Mutating an antibody Fv against a helix-turn-helix protein

The target is a helix-turn-helix type 11 domain-containing protein from Enterobacteriaceae.

Target sequence: MAPSPRSRSAERLVEIIIALHRNGSVNRRDLMQKFGITERTVYRDLQALSPIIEHDGKGRYQLLPTYQPCRCVHCPEANDKSSQG

Starting Fv, with heavy (HC) and light (LC) chains each numbered sequentially: VH: EVQLVQSGAEVKKPGASVKVSCKASGYTFTLFEIHWVRQAPGQGLEWIGGIFAYDGEAKYRQKFQGRVTMTADTSTSTVYMELSSLRSEDTAVYYCARGFGYDSSGSSDDYSAVWGQGTLVTVSS VL: DVQVTQSPSSLSASVGDRVTITCRSSQSLVDSDGINDLSWYLHKPGKAPQLLIYEASNRASGVPDRFSGSGSGTDFTLTISSLQPEDFATYYCMQDYKDPWTFGQGTKVEIK

Predicted structure:
């Protein structure tokens, strides 16, 4: 049985959240290609995720710091994930 | 307040180029596209193309491909549209409009509700 | 390119009339989420176009309740339930489903 449009949208948003956790960030072109969706649909997805993401200033979207995965064994609530420069 | 303010009217001769500016304010410039639409006298609205402000990636309607260039200057929050090899049929009012984007405040989805005031470009011999 | 075609090209109506404008697309504008990527604009001479309806049926901020959009797939309708003096203008549908974005040819609404 083919999933409904609402079910497909929910599954896609979950996949984007997983990608944010695993890869740190996403961009619109990769999302379009991965899911076979239009640019307009990507912006709808990003807007739906706006409570937990931010734009990195370089064309990618990433989790807000409070939602980013801990990168160390003894992480305080606000860890040191800033740039490695 | 979200605003797009365009440069002033231009008068050009056939074969010349024109460069129209569109300065954005009141929102995060790099999160939205800017699109250009024109209306020639007695004609309807015609989409020319659009540009994503953060990386300068532009898309053009095929009939303008090779004659139009869009650029973005993130330091001044300004988009430019340059149209070359002008003809009399390019006489039109040119509008910039905010296109697809992401609003971190979670406001409405009417992304193309914001338009510049228009720039009249007249091409005459 | 996706073509969108409006009907009628023009009409005359009186204040208080119900006005209906149609837009037909050469292909379906329904995206993978079931959303129709069709917008309606109002345009008056000397002014910027004004967004009325997005996603076929959603009124933009500040647009009066007398404006409504309906339809799905290839056939869409803008309805003005009770025409007001400020509603004389040219109306355009526009698809943003695929590049290039295309506008209908326009419908000029004249007040008798």
């Amino acid at each position: 049985m083919a999933p409904s449009p609402r079910s497909r949208s929910a599954e896609r948003l979950v996949e984007i959240i997983i990608a944010l956790h695993r890869n740190g960030s996403v961009n619109r072109r990769d999302l379009m290609q991965k899911f076979g969706i239009t640019e307009r649909t990507v912006y709808r997805d990003l807007q739906a995720l706006s409570p937990i993401i931010e734009h990195d200033g370089k064309g990618r979207y990433q989790l807000l710091p409070t939602y980013q995965p801990c990168r160390c064994v003894h992480c305080p609530e606000a860890n040191d994930k800033s740039s490695q420069g | 307040e979200v605003q797009l303010v365009q440069s002033g009217a231009e008068v050009k001769k056939p074969g010349a180029s024109v460069k129209v500016s569109c300065k954005a304010s009141g929102y995060t410039f790099t999160l939205f596209e800017i699109h250009w639409v024109r209306q020639a006298p007695g004609q309807g609205l015609e989409w020319i193309g659009g540009i994503f402000a953060y990386d300068g990636e532009a898309k053009y309607r095929q009939k303008f491909q090779g004659r139009v260039t869009m650029t973005a200057d993130t330091s001044t929050s300004t988009v430019y549209m340059e149209l070359s090899s002008l003809r009399s049929e390019d006489t039109a009012v040119y509008y910039c409009a905010r296109g697809f984007g992401y609003d971190s405040s979670g406001s409405s989805d009417d992304y193309s509700a914001v338009w510049g005031q228009g720039t009249l470009v007249t091409v005459s011999s | 390119d996706v073509q969108v075609t409006q009907s009628p090209s023009s009409l005359s109506a009186s204040v208080g009339d119900r006005v209906t404008i149609t837009c037909r697309s050469s292909q379906s504008l329904v995206d993978s989420d079931g959303i129709n990527d069709l917008s309606w604009y109002l345009h008056k001479p000397g002014k910027a176009p004004q967004l009325l309806i997005y996603e076929a049926s959603n009124r933009a901020s500040g647009v009066p309740d007398r404006f409504s959009g309906s339809g799905s797939g290839t056939d869409f309708t803008l309805t003005i339930s009770s025409l007001q003096p400020e509603d004389f203008a040219t109306y355009y549908c526009m698809q943003d489903y695929k590049d290039p974005w295309t506008f209908g040819q326009g419908t000029k609404v004249e007040i008798k």

Every structure and outcome here is a model's prediction about the interface, not a laboratory measurement.

1. HC F52Y, HC D110Y and LC I35W together outperform the starting design in silico and become the running best. HC Y52 keeps the packing against target R28, and LC W35 lies against target R44, as the isoleucine did. HC Y110 grazes target R40 and R44, where the aspartate had no stable partner. These small shifts don't explain the gain.

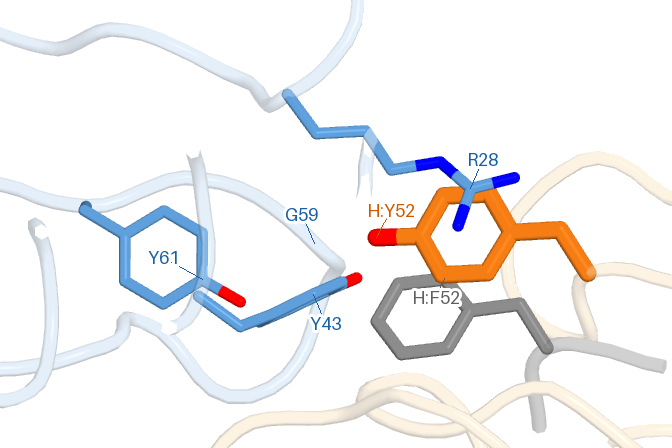
HC F52Y with target R28, Y43, G59 and Y61, showing the old side chain in gray, the new in orange and the target's residues in blue. Throughout, dashed lines are the polar contacts of just the one model drawn; the discussion ignores those that don't recur across predictions.

2. With HC Y52F, HC Y54F and HC Y110R, the modelled interface deteriorates, so the mutations are dropped. HC F52 still meets target R28, but HC F54 lacks the hydroxyl that bonded to the backbone of target K58. HC R110 puts a positive charge beside target R44, which may add repulsion.

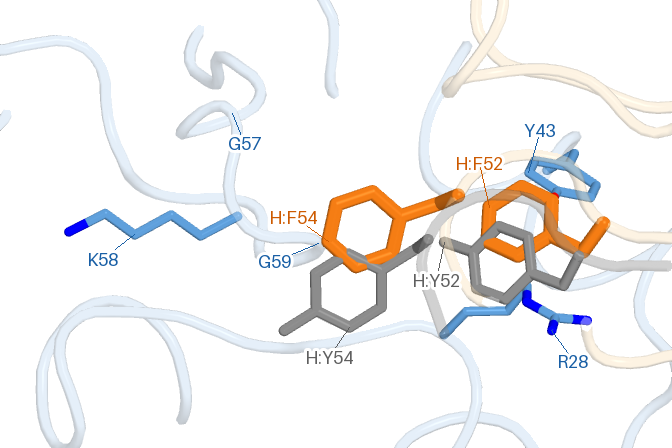
HC Y54F and HC Y52F with target R28, G57, K58 and G59.

3. The design carrying HC G101N, HC Y102F and LC D37S underperforms badly and is discarded. In the running best, HC G101 skims target Y43, HC Y102 nestles among target L46, I53 and Y61, and LC D37 pairs with target R40. The mutant cannot be placed reliably on the target, leaving the cause open.

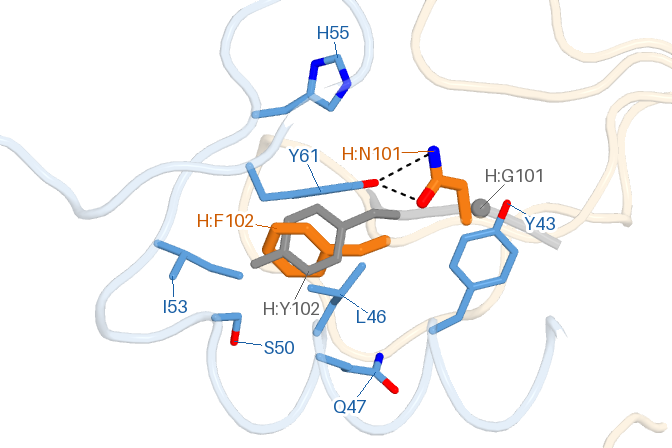
HC Y102F and HC G101N with target Y43, L46, I53 and Y61.

4. HC L31R and LC K98N improve the modelled interface, and both carry forward. HC R31 only brushes target H55, where leucine packed, and LC N98 just reaches target T38. Elsewhere, HC Y52 gains hydrogen bonds to target R28 and E39, and HC E33 trades a salt bridge with target R28 for a hydrogen bond to target Y43. The benefit may be indirect.

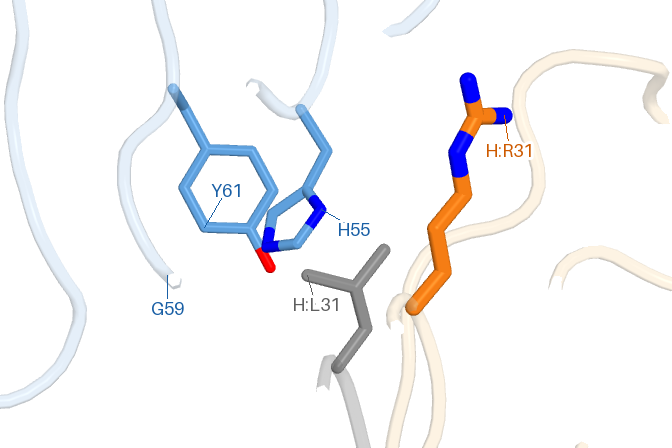
HC L31R with target H55, G59 and Y61.

5. Pairing HC E57R with LC D31N makes the modelled interface deteriorate sharply, and neither is kept. No dependable pose emerges. Both mutations remove acids that formed salt bridges, HC E57 with target R29 and LC D31 with target R44, so lost charge pairing is a plausible cause.

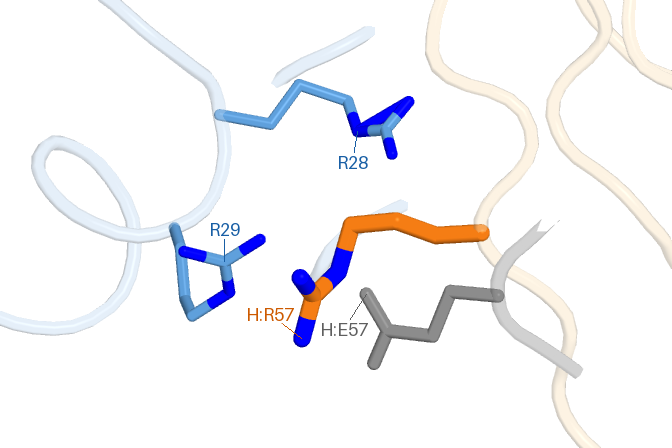
HC E57R with target R28 and R29.

6. HC Y102N, LC S32R and LC Y97N underperform the running best, which stays. The small HC N102 touches only target L46, giving up the ring's packing and its hydrogen bond to the backbone of target I53. LC R32 adds bonds to the target backbone but sits near the like charge of target R8, while LC N97 loses most of the contact with target T38.

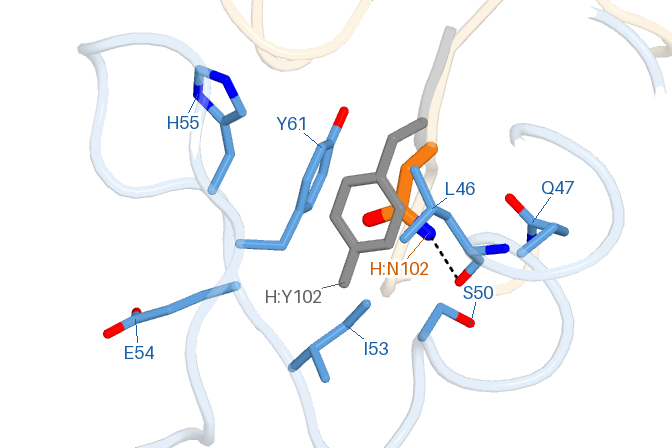
HC Y102N with target L46, S50, I53, H55 and Y61.

7. Combining HC F100R and LC D31E gives a design that underperforms heavily and is set aside. HC F100 had rested against target E39, R40 and Y43, while LC D31 bonded to target T41 and R44. The new pose is too uncertain to read, though arginine may be unwelcome beside target R40.

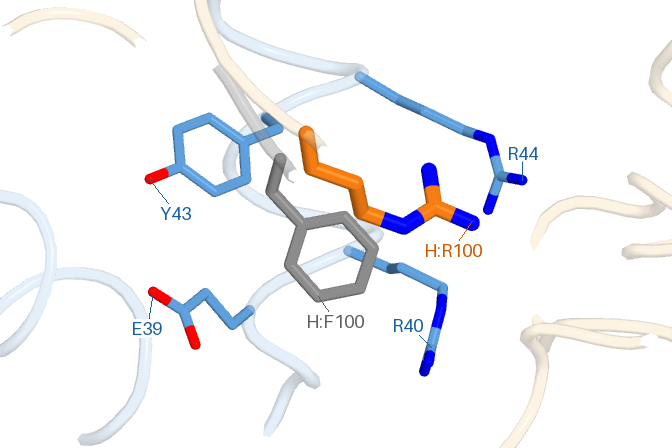
HC F100R with target E39, R40, Y43 and R44.

8. Under HC F100H, LC D37I and LC N98H, the modelled interface deteriorates greatly, and the running best stands. HC H100 hydrogen-bonds to target E39 but no longer covers target R40. LC I37 cannot make the aspartate's salt bridge to target R44, and neither it nor LC H98 finds a lasting partner. Poorer engagement of these arginines may be the cost.

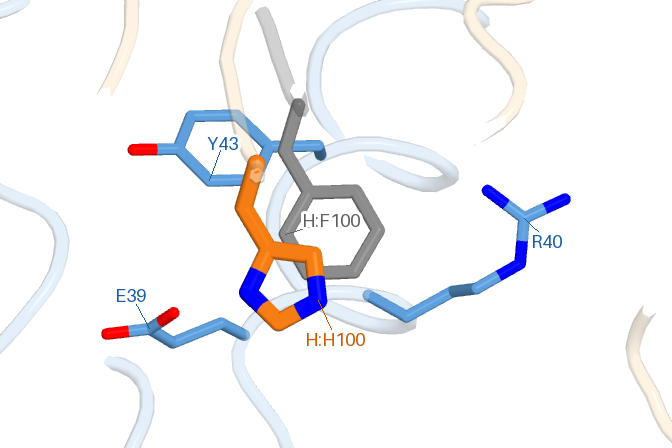
HC F100H with target E39, R40 and Y43.

9. The design with HC E33R, HC Y54N and HC D103Y underperforms in silico and is not kept. HC R33 turns a like-charge encounter with target E39 into a salt bridge, and HC Y103 adds packing against target Q47. However, HC K59 loses its own bridge to target E39, HC N54 leaves target H55, and HC Y110 and HC Y111 stop packing against target R40. The losses seem to outweigh the gains.

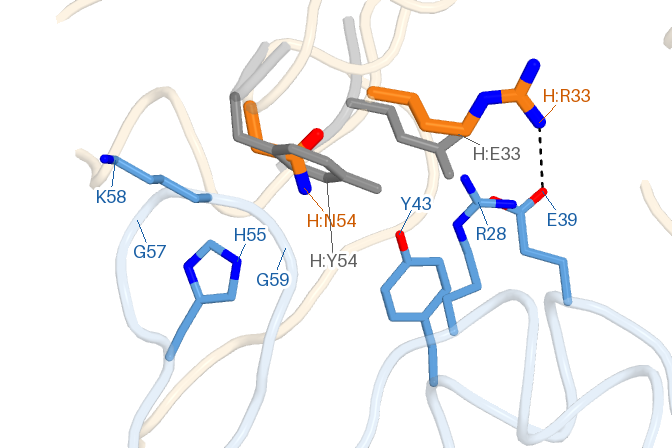
HC Y54N and HC E33R with target E39, Y43, H55, K58 and G59.

10. With HC R31D, HC Y52N and HC Y54F, the modelled interface improves, giving a new running best. HC D31 hydrogen-bonds to target H55, which the arginine hardly reached. HC F54 keeps its place against target H55, K58 and G59, although it and HC N52 give up the tyrosines' hydrogen bonds. Added packing, of HC T30 on target G57 and HC Y102 on target Y43, may contribute, but no single mutation can take the credit.

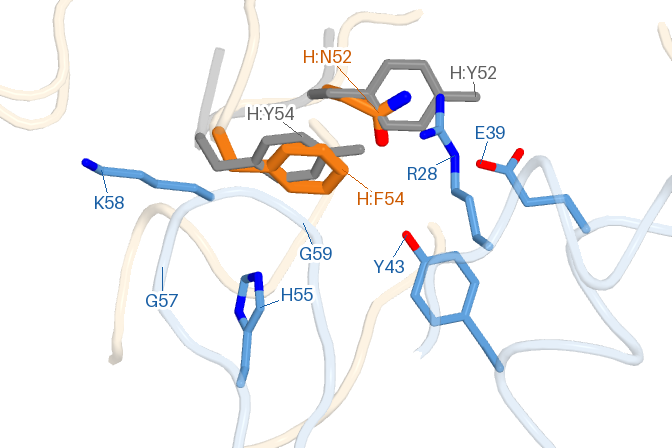
HC Y54F and HC Y52N with target R28, E39, H55, K58 and G59.

11. HC D31L, LC S32V and LC D37N underperform by a wide margin and are dropped. HC L31 swaps the hydrogen bond to target H55 for packing, and LC V32 loses a backbone hydrogen bond to target R8. LC N37 reduces the salt bridge with target R44 to a hydrogen bond, suggesting that charge matters here as well as shape.

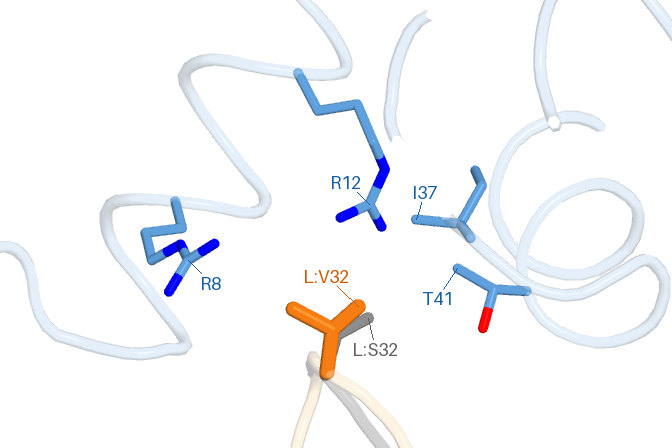
LC S32V with target R8, R12, I37 and T41.

12. After HC N52I, HC E57K and LC W35I, the modelled interface deteriorates severely, so the running best is unchanged. Both isoleucines roughly preserve the earlier contacts. The likelier culprit is HC K57, which replaces salt bridges to target R28 and R29 with a positive charge next to the latter.

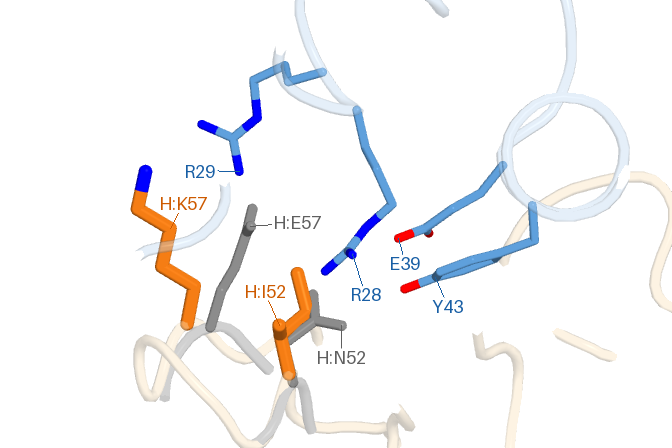
HC E57K and HC N52I with target R28, R29, E39 and Y43.

13. A design combining HC F100P, HC Y102D and LC D37Y strongly underperforms and is rejected. HC P100 loses touch with target E39, and HC D102 retains only target Y61 from the tyrosine's broad footprint. LC Y37 meets target R40 and hydrogen-bonds to target R44, but has no charge to offer them.

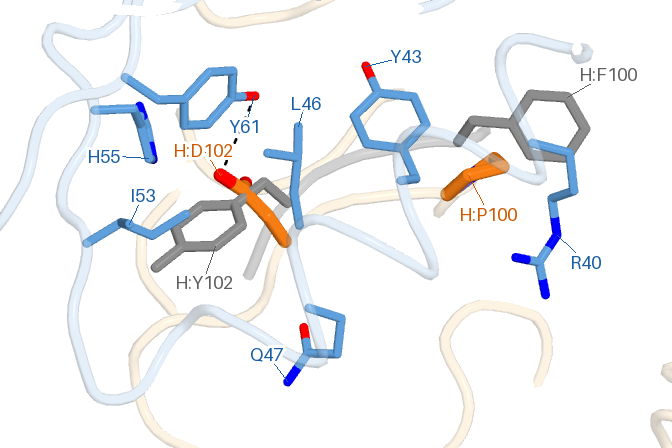
HC Y102D and HC F100P with target R40, Y43, L46, I53 and Y61.

14. HC F54T, HC Y102H and LC D31Y cause the modelled interface to deteriorate, and none is retained. HC T54 no longer reaches target K58 and G59, while the smaller ring of HC H102 misses target Y43, I53 and H55. LC Y31 leans on target T41 in place of the salt bridge to target R44.

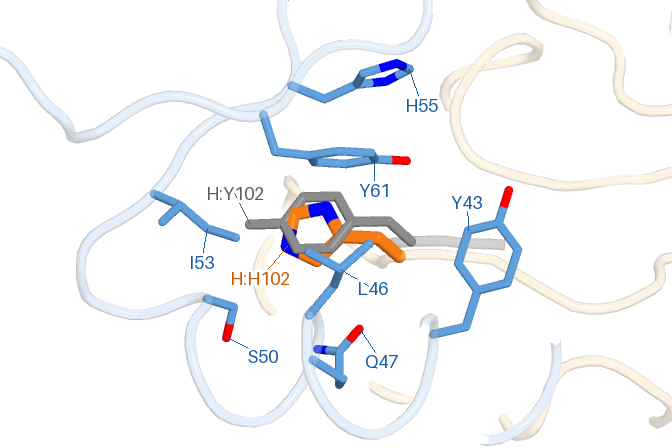
HC Y102H with target Y43, L46, I53, H55 and Y61.

15. With HC F100P, LC V30R and LC D33K, the design underperforms drastically and is discarded. The prediction settles on no trustworthy arrangement. Proline removes the ring beside target R40 and Y43, lysine replaces the acid paired with target R12, and LC R30 adds further positive charge, probably a poor match for this arginine-rich surface.

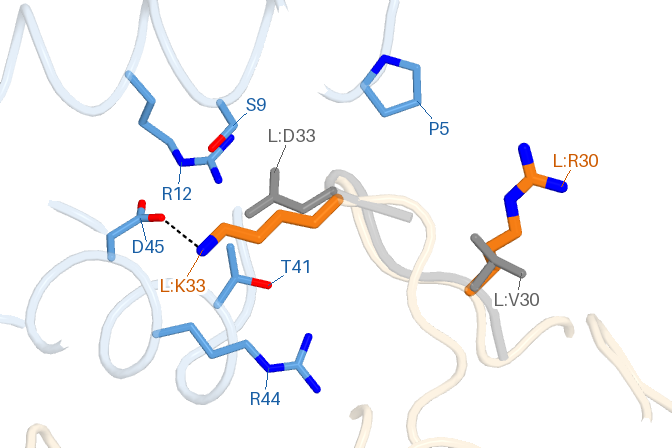
LC D33K and LC V30R with target S9, R12, R44 and D45.

16. HC T30K, LC D33Y and LC W35I come out about level with the running best, which stays. HC K30 and LC I35 maintain the packing against target G57 and R44, respectively. LC Y33 gives up the salt bridge to target R12, but adds packing and replaces a like-charge approach to target D45 with a hydrogen bond. These effects may cancel.

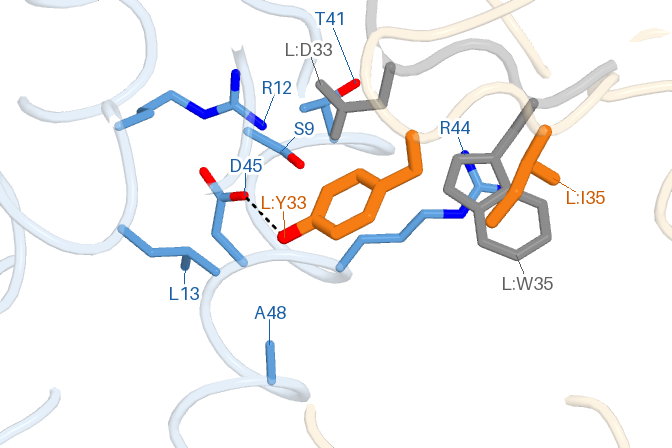
LC D33Y and LC W35I with target S9, R12, R44 and D45.

17. HC Y102F and LC G34L leave the modelled interface essentially unchanged and are not adopted. LC L34 settles against target P5, which the glycine only grazed. HC F102 loses the bond to the backbone of target I53 but keeps most of the packing. The ring thus seems to matter more than the hydroxyl, and design 3 probably suffered from its other mutations.

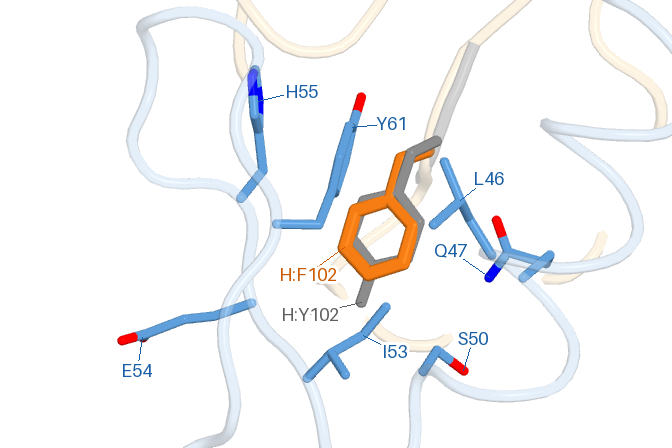
HC Y102F with target L46, I53, E54, H55 and Y61.

The overall best is design 10, which carries HC L31D, HC F52N, HC Y54F, HC D110Y, LC I35W and LC K98N. It far outperforms the start in silico, and its interface is predicted with moderate confidence.

Final sequence: VH: EVQLVQSGAEVKKPGASVKVSCKASGYTFTDFEIHWVRQAPGQGLEWIGGINAFDGEAKYRQKFQGRVTMTADTSTSTVYMELSSLRSEDTAVYYCARGFGYDSSGSSDYYSAVWGQGTLVTVSS VL: DVQVTQSPSSLSASVGDRVTITCRSSQSLVDSDGWNDLSWYLHKPGKAPQLLIYEASNRASGVPDRFSGSGSGTDFTLTISSLQPEDFATYYCMQDYNDPWTFGQGTKVEIK

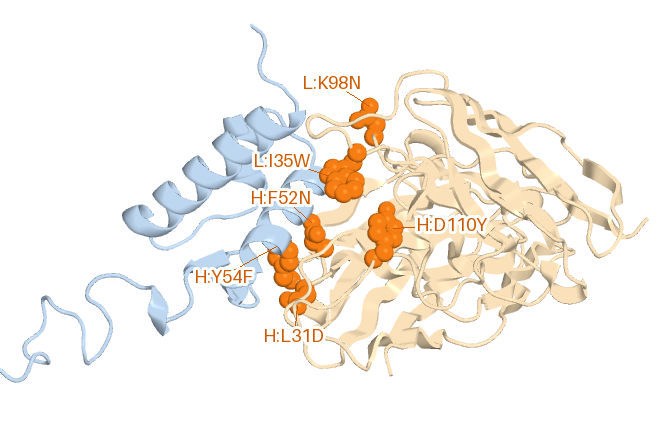
The final complex, with the target in pale blue, the binder in pale orange and side chains that differ from the start as orange spheres.

What does this target want? Mutations always came in groups, so lessons about single positions are inferences. The predictions favor acids facing the target's arginines: HC E57 at target R28 and R29, and LC D31 and LC D37 at target R44. Every design replacing one of these underperforms, even the one with glutamate at LC 31. LC E55, never varied, also pairs with target R40 and R44.

The predictions also favor large aromatic side chains at the main packing sites. That means HC F100 against target E39, R40 and Y43, tyrosine or phenylalanine at HC 102 among target L46, I53 and Y61, and either ring at HC 54 beside target K58 and G59. HC D31 offers target H55 a hydrogen bond, while LC 33 appears to accept aspartate or tyrosine, and LC 35 tryptophan or isoleucine.

For better predicted binding, avoid positive charge at HC 57 or close to the target's arginines, neutral replacements for LC D31 and LC D37, and smaller or charged side chains at HC 54, HC 100 and HC 102.